# A helical minibinder on the β-sheet of a TIGR03067 domain

The binder covers a patch of β-strands on a TIGR03067 domain-containing protein from Bacteria candidate phyla. The surface mixes exposed tryptophans with small, polar and charged side chains. The 71-residue minibinder lays its first helix across these strands, with further contacts from a loop and its third helix.

Target: MARNSMVTAVLAVVLAGCAHASAGSAGVQPEPSASIAESSLAGHWQGTAWETGAHLIQGAAPIDVRLADDGTWRGTIGKASAAGTARMRKGRLVLTGTARTPDGRHDPVSYVLGGDSTRRWGEVVATFSGRPTHAEISLQKTSS

Starting binder: SLLDSLSPEEQIALNSLVDMAVHKVTGKPAPPIDPAGIFELLDEFEASGGKVPKAMVRRARRIAEKGRAAQ

Predicted structure:
Amino acid sequence: MARNSMVTAVLAVVLAGCAHASAGSAGVQPEPSASIAESSLAGHWQGTAWETGAHLIQGAAPIDVRLADDGTWRGTIGKASAAGTARMRKGRLVLTGTARTPDGRHDPVSYVLGGDSTRRWGEVVATFSGRPTHAEISLQKTSS
Amino acid sequence: SLLDSLSPEEQIALNSLVDMAVHKVTGKPAPPIDPAGIFELLDEFEASGGKVPKAMVRRARRIAEKGRAAQ
């Protein structure tokens, strides 16, 4: 069962060579944060991660984060302090980063959330206390 | 309303749990939640034939009952 899996790392060459887009442009690439600002997503986001794994104790972890126009976010997930970066991909809000638990463990954050500018939802594989589990995320923007 | 008697954290938890539960039953985002109808909605979740985990309904109901009792 051998496959020729040639993983071509085709990094999309993002050329800022759109001459028709900018007359006399200085060629500044938009930061990922411009995508957050344009989507009106910056603000205070609060909600819950519900652990849904059958072999784990089901429960809710509060999520309380602030997302900035520049695409950085910080706050808490459960008892962990968390921070990272955000971007929009195909209408989904992608939060990546790290959560530091009170006992010093670093858990990865990788959330992909559909929705709109005020409510976001997704099913993710989340890490709780160093263990991957399935979680459902529901967030609401509670202030700008 | 019963939401006004809950802490901000409890209001957020209840709203989030209800939003998740509505999504499980209907496949759609929850409309804004009317506090006056919350217990009727929780009864619907419980009758969902297992679409909404019983633990999730119990957690949401306990929060809502706390809010009602504190009014």

All structures and binding changes here come from computer prediction, with nothing measured in the lab. Each candidate adds mutations to the incumbent, the best binder so far, and is compared with it.

## Around the target's Trp50 and Arg119

We begin with Leu17Ala/Pro32Ile. The binder's Leu17 rests against the target's Trp50, while Pro32, in the loop, grazes the target's Arg119. If I had to sum up the prediction in a word, it'd be worse. The complex has no reliable placement, so there are no new contacts to read. Alanine probably covers less of the indole ring, and losing proline may loosen the loop, but either could be responsible.

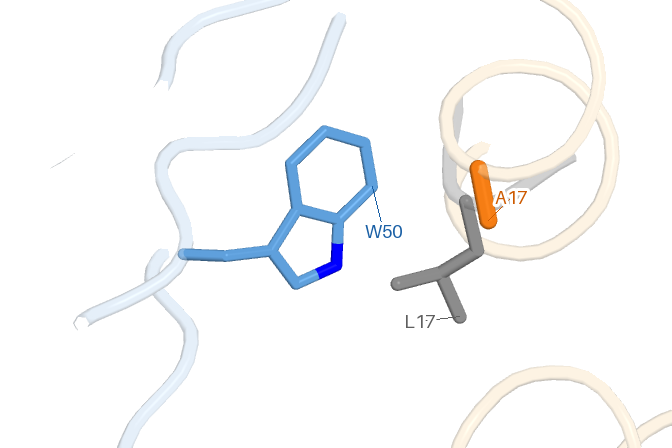
Leu17Ala beside the target's Trp50, with the old side chain in gray, the new one in orange and target residues in blue. In every panel, a dashed line is a polar contact in that particular model; the description keeps to bonds found in a majority of the models.

Asp19Gly removes a helix 1 carboxylate that forms a salt bridge with the target's Arg119 and a hydrogen bond with its Ser138. Basically, this pushes predicted binding downward, and the binder's position becomes uncertain. Glycine can make neither side-chain interaction and also tends to destabilize helices, so the cost may be twofold.

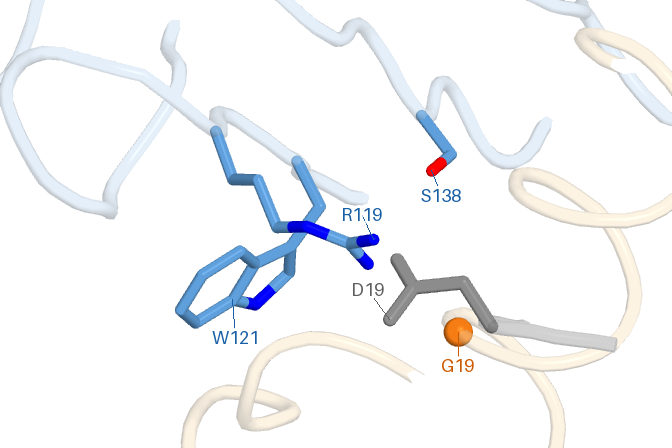
Asp19Gly with the target's Arg119, Trp121 and Ser138.

Ala55Tyr enlarges a small helix 3 residue that touches the target's Trp50. The effect on predicted binding is about neutral, and the incumbent stays. Tyrosine keeps that contact and hydrogen-bonds to the backbone of the target's Glu51, but the whole binder shifts. Its Asp19 gains packing and a hydrogen bond with the target's Trp121, its Pro29 meets the target's Arg119, and its Met20 leaves the target's Thr48. The gains and losses seem to cancel.

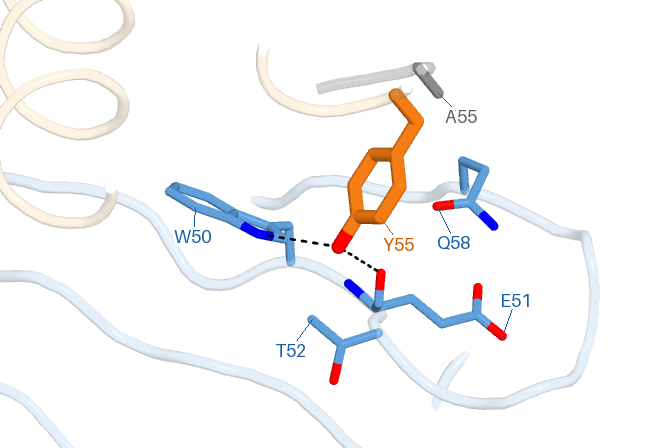
Ala55Tyr with the target's Trp50, Glu51, Thr52 and Gln58.

## Helix 1 along the strands

Next is Ile12Glu/Met20Phe. The binder's Ile12 lies over the target's Gln46 and Gly47, and Met20 nestles among the target's Thr48, Trp50, Glu136 and Ser138. In a word, the forecast is worse, with no dependable model of the complex. Glutamate puts charge where a hydrocarbon sat, and a rigid ring may fit less well than flexible methionine, though I can't separate the two effects.

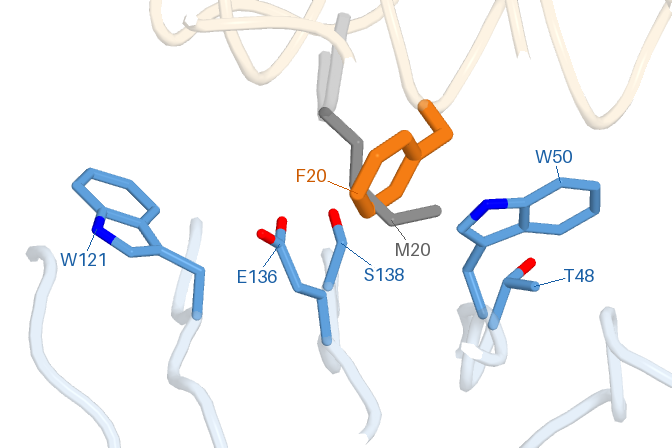
Met20Phe among the target's Thr48, Trp50, Trp121, Glu136 and Ser138.

Asn15Glu/Leu17Arg changes one binder residue that brushes the target's Gln140 and another that leans on its Trp50. The pair pushes expected binding downward and leaves the docking unresolved. Arginine can stack on tryptophan, but here it may be a poor substitute for leucine's compact nonpolar surface. The new glutamate could equally contribute.

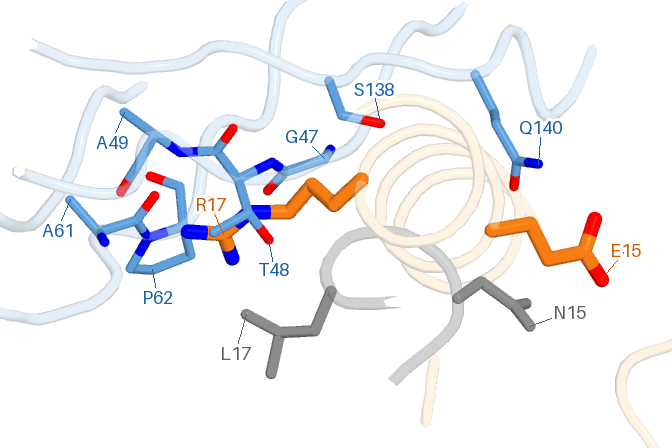
Asn15Glu/Leu17Arg overlaid on the incumbent's pose, near the target's Thr48, Ser138 and Gln140.

Ile12Arg changes only the binder residue covering the target's Gln46 and Gly47. Its effect on modelled binding is negative, and no convincing arrangement emerges. Glycine leaves the strand's backbone open to a close-fitting hydrophobic neighbor, a role that a long, charged side chain probably fills poorly.

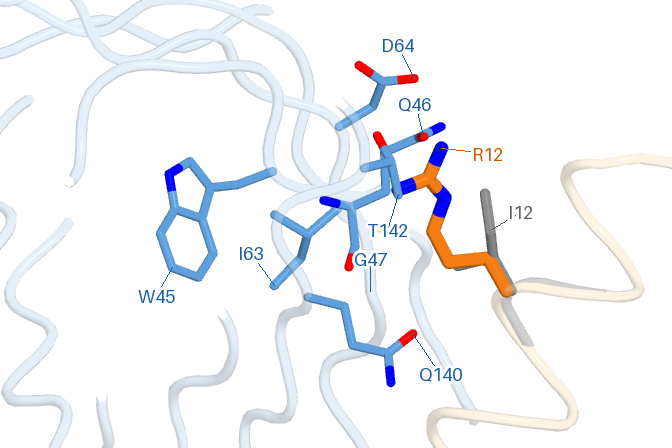
Ile12Arg overlaid on the incumbent's pose, near the target's Gln46, Gly47, Gln140 and Thr142.

Ile12Val trims a single carbon from that same contact with the target's Gln46 and Gly47. My one-word summary of the prediction is again worse, and the binder is not placed with any certainty. Valine is still hydrophobic and β-branched, which suggests that this site needs isoleucine's reach as well as its chemistry.

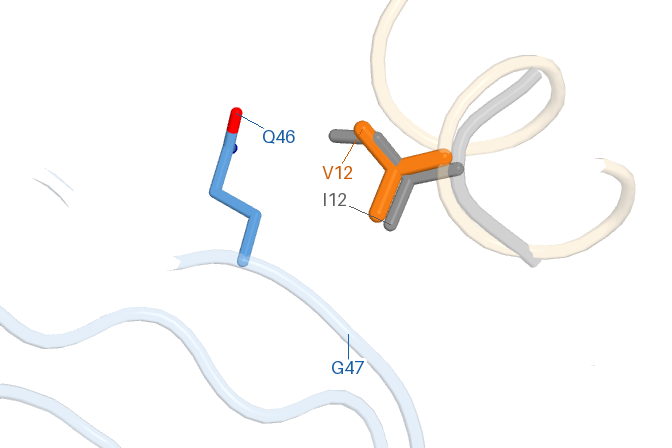
Ile12Val opposite the target's Gln46 and Gly47.

## The flanks of the interface

Ile12Asn/Ala55Trp alters the binder at both ends of the patch, over the target's Gln46 and Gly47 and beside its Trp50. Together they send predicted binding down, without a trustworthy pose. A shorter, polar residue at position 12 could be enough to explain this, so we learn little about tryptophan at 55.

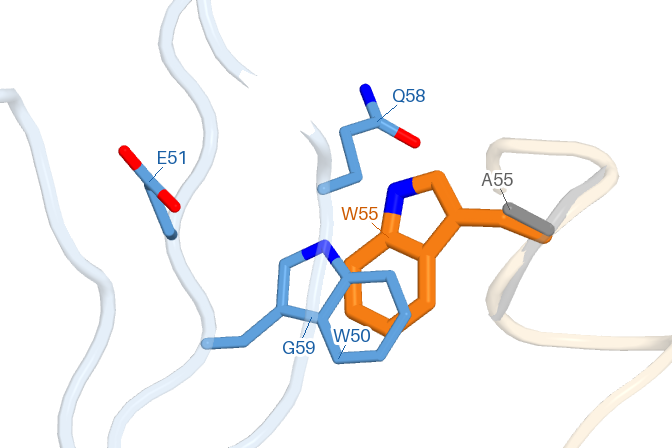
Ala55Trp overlaid on the incumbent's pose, near the target's Trp50, Glu51, Gln58 and Gly59.

Ala55Val modestly enlarges the binder's alanine next to the target's Trp50. The computed effect on binding is negative, and the interface is no longer well defined. Size alone is an unlikely cause, since tyrosine is tolerated. Valine branches close to the backbone, which may crowd the contact or strain helix 3.

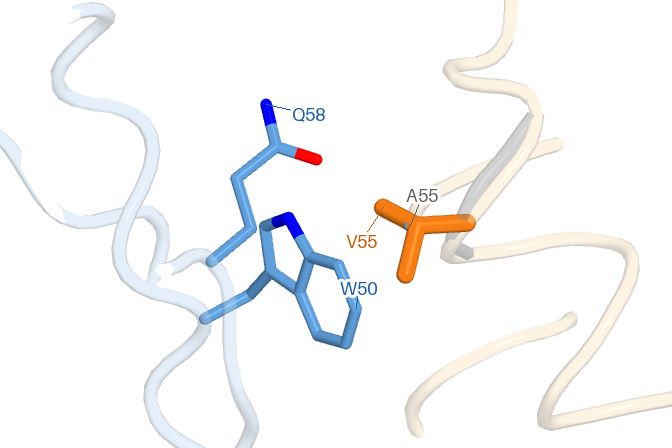
Ala55Val overlaid on the incumbent's pose, beside the target's Trp50 and Gln58.

## Toward the target's Trp121

Ser16Tyr/His23Tyr replaces a binder serine that hydrogen-bonds to the target's Thr48 and a histidine that lies against its Trp121. The predicted verdict, in a word, is worse. No settled complex is available to inspect. I suspect there is little room for a ring where serine approaches the sheet, but neither tyrosine is tested alone.

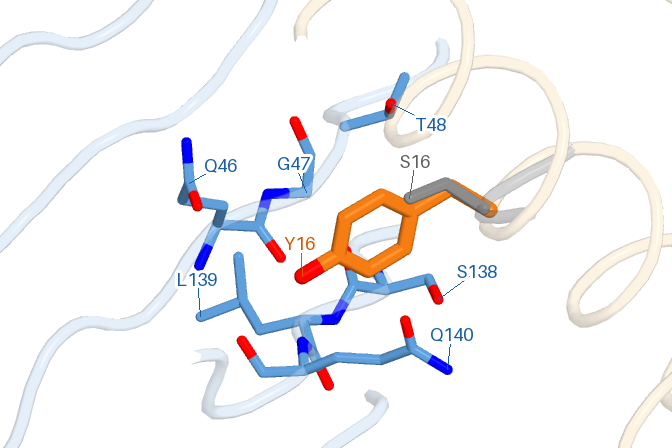
Ser16Tyr overlaid on the incumbent's pose, near the target's Gly47, Thr48, Ser138 and Gln140.

Ser5His/His23Arg pairs a binder loop position that has no steady target contact with the histidine against the target's Trp121. Basically, it pushes predicted binding sharply upward, and this candidate becomes the incumbent. The binder's His5 still has no stable partner, while Arg23 keeps the tryptophan contact despite sitting near the like charge of the target's Arg119. Further along the helix, Ile12 now reaches the target's Thr142, and Asn15 hydrogen-bonds to its Gln140. Arginine against an aromatic ring is plausible chemistry, and the helix may be better seated, but the credit belongs to the pair.

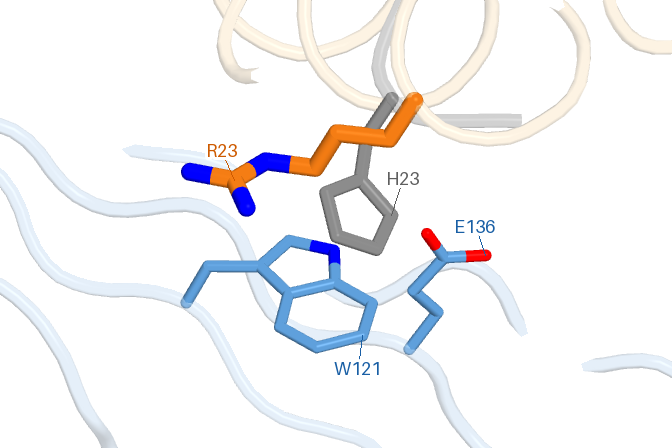
His23Arg with the target's Trp121 and Glu136.

## The nonpolar contacts and their rim

With His5 and Arg23 carried forward, we try Ile12Ser/Met20Tyr. The binder's Ile12 now spans the target's Gln46, Gly47 and Thr142, and Met20 still sits among its Thr48, Trp50, Glu136 and Ser138. The effect on expected binding is strongly negative, and the pose becomes unreliable. Serine gives up most of isoleucine's surface, while tyrosine may crowd the center of the patch.

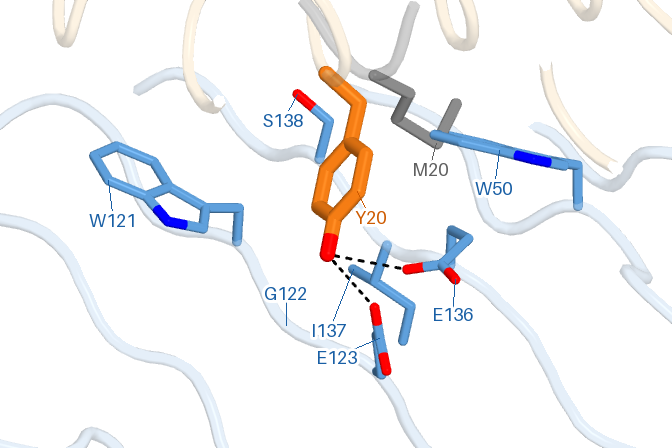
Met20Tyr with the target's Trp50, Trp121, Glu136, Ile137 and Ser138.

Met56Leu swaps one hydrophobic residue for another where helix 3 meets the target's Trp50. Summed up briefly, the prediction is much worse. Leucine still touches the ring, and the binder's Met20 picks up the target's Ile137. However, the binder's Ile12 loses the target's Thr142, and its Asn15 loses the hydrogen bond to the target's Gln140. The shorter, branched side chain may subtly change how the binder sits, with consequences at the far end of the interface.

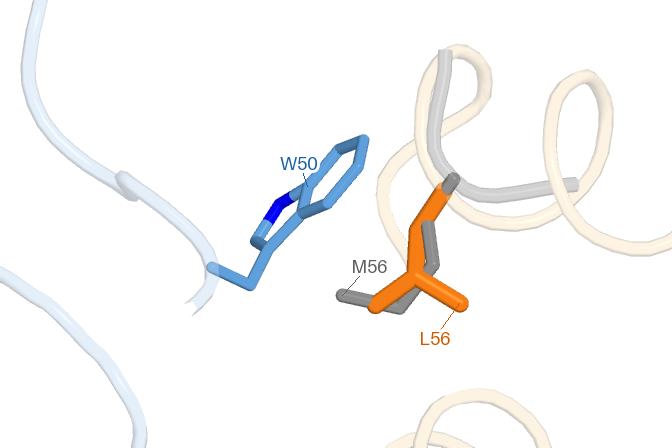
Met56Leu against the target's Trp50.

Ala13Lys adds a positive charge to helix 1, where alanine only skims the target's Thr48. This moves computed binding essentially nowhere, and the incumbent stands. Lysine makes the same glancing contact, and probably extends mostly into solvent.

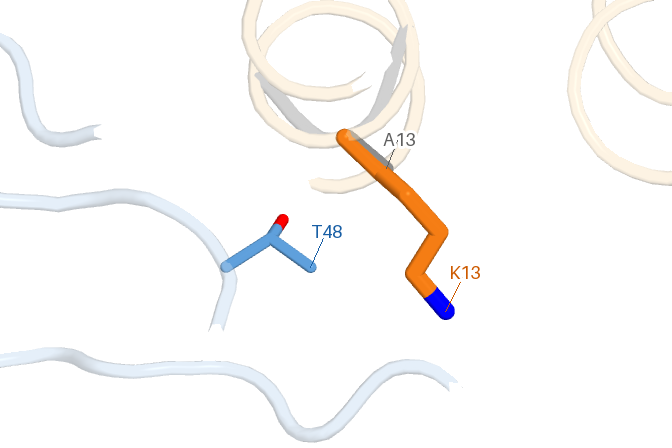
Ala13Lys near the target's Thr48, with the earlier binder overlaid on the new pose.

Met56Asn puts a short amide in place of the binder's methionine on the target's Trp50. The predicted effect on binding is strongly negative, with no credible docking. Taken with leucine, this suggests that the site depends on methionine's long, pliable, nonpolar chain.

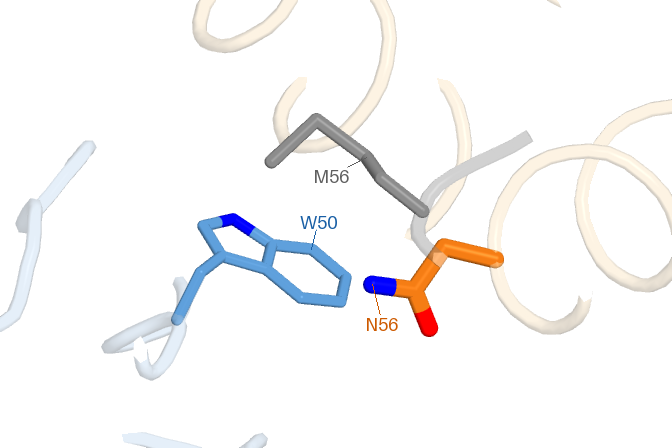
Met56Asn beside the target's Trp50.

Ala13Glu places a negative charge at the binder position that skims the target's Thr48. In a word, predicted binding is better, and this is the new incumbent. Glutamate lightly touches the target's Thr48 and Ala60, which hardly explains the gain. Since lysine makes little difference, the sign of the charge may matter more than length, perhaps by stabilizing the start of the helix.

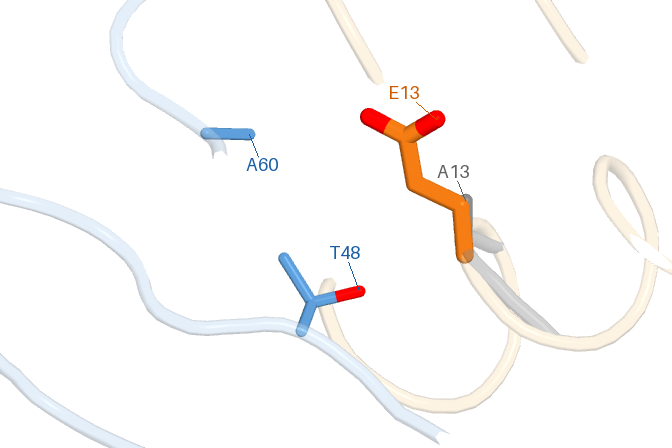
Ala13Glu near the target's Thr48 and Ala60, with the earlier binder overlaid on the new pose.

Asn15His/Met20Tyr changes the binder's hydrogen-bond partner for the target's Gln140, along with the methionine among its Thr48, Trp50, Glu136 and Ser138. The combination drives modelled binding steeply downward, and the binder finds no definite position. Histidine may miss the hydrogen bond, and tyrosine may be too bulky. Every candidate with an aromatic at position 20 fares worse, though always with a second mutation present.

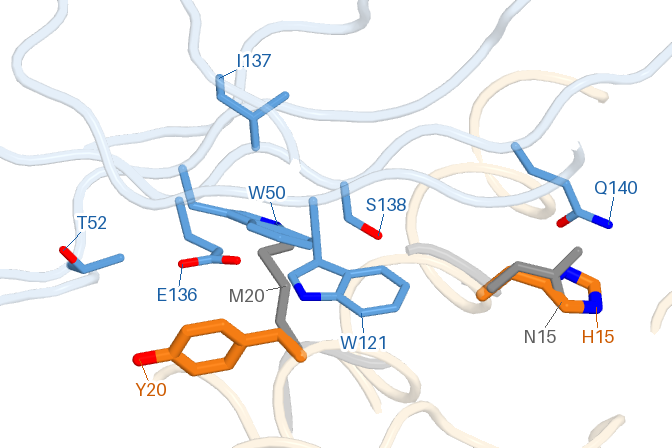
Asn15His/Met20Tyr with the target's Trp50, Trp121, Glu136, Ser138 and Gln140.

## What this surface asks of a binder

The best design carries Ser5His/Ala13Glu/His23Arg. It is predicted to bind far better than the starting binder, and its interface is modelled with confidence.

Final binder: SLLDHLSPEEQIELNSLVDMAVRKVTGKPAPPIDPAGIFELLDEFEASGGKVPKAMVRRARRIAEKGRAAQ

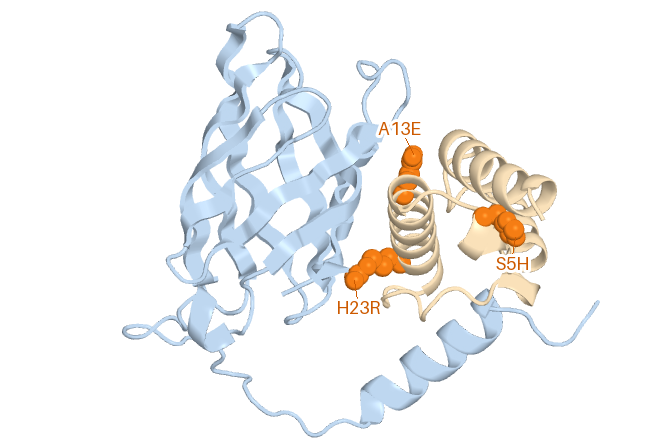
The whole final complex, with the target in pale blue, the binder in pale orange and the side chains that differ from the start as orange spheres.

The predictions favor nonpolar cover for the target's Trp50, supplied by the binder's Leu17, Met20, Ala55 and Met56. They also favor isoleucine at binder position 12, which in the final model lies against the target's Gln46, Gly47 and Gln140. Shape appears to matter, since even the conservative Ile12Val and Met56Leu lower predicted binding.

Polar contacts complete the fit. The binder's Asp19 pairs with the target's Arg119 and Ser138, and its Asn15 with the target's Gln140. Its small Ser16 sits against the target's Thr48 and hydrogen-bonds to the backbone of the target's Ser138. The predictions also favor Arg23 against the target's Trp121, tested only alongside His5, and glutamate at the peripheral position 13. Other contacts are present but untested: the binder's Lys24 forms a salt bridge with the target's Glu136, its Ala30 backbone hydrogen-bonds to the target's Arg119, and its Arg59 rests on the target's Ala60.

In the binder, the predictions argue against shortening or charging Ile12, replacing Asp19 with glycine, putting valine at 55, or exchanging Met56 for leucine or asparagine. Aromatics at 16 or 20, and alanine or arginine at 17, also look unpromising, although that evidence comes only from paired mutations.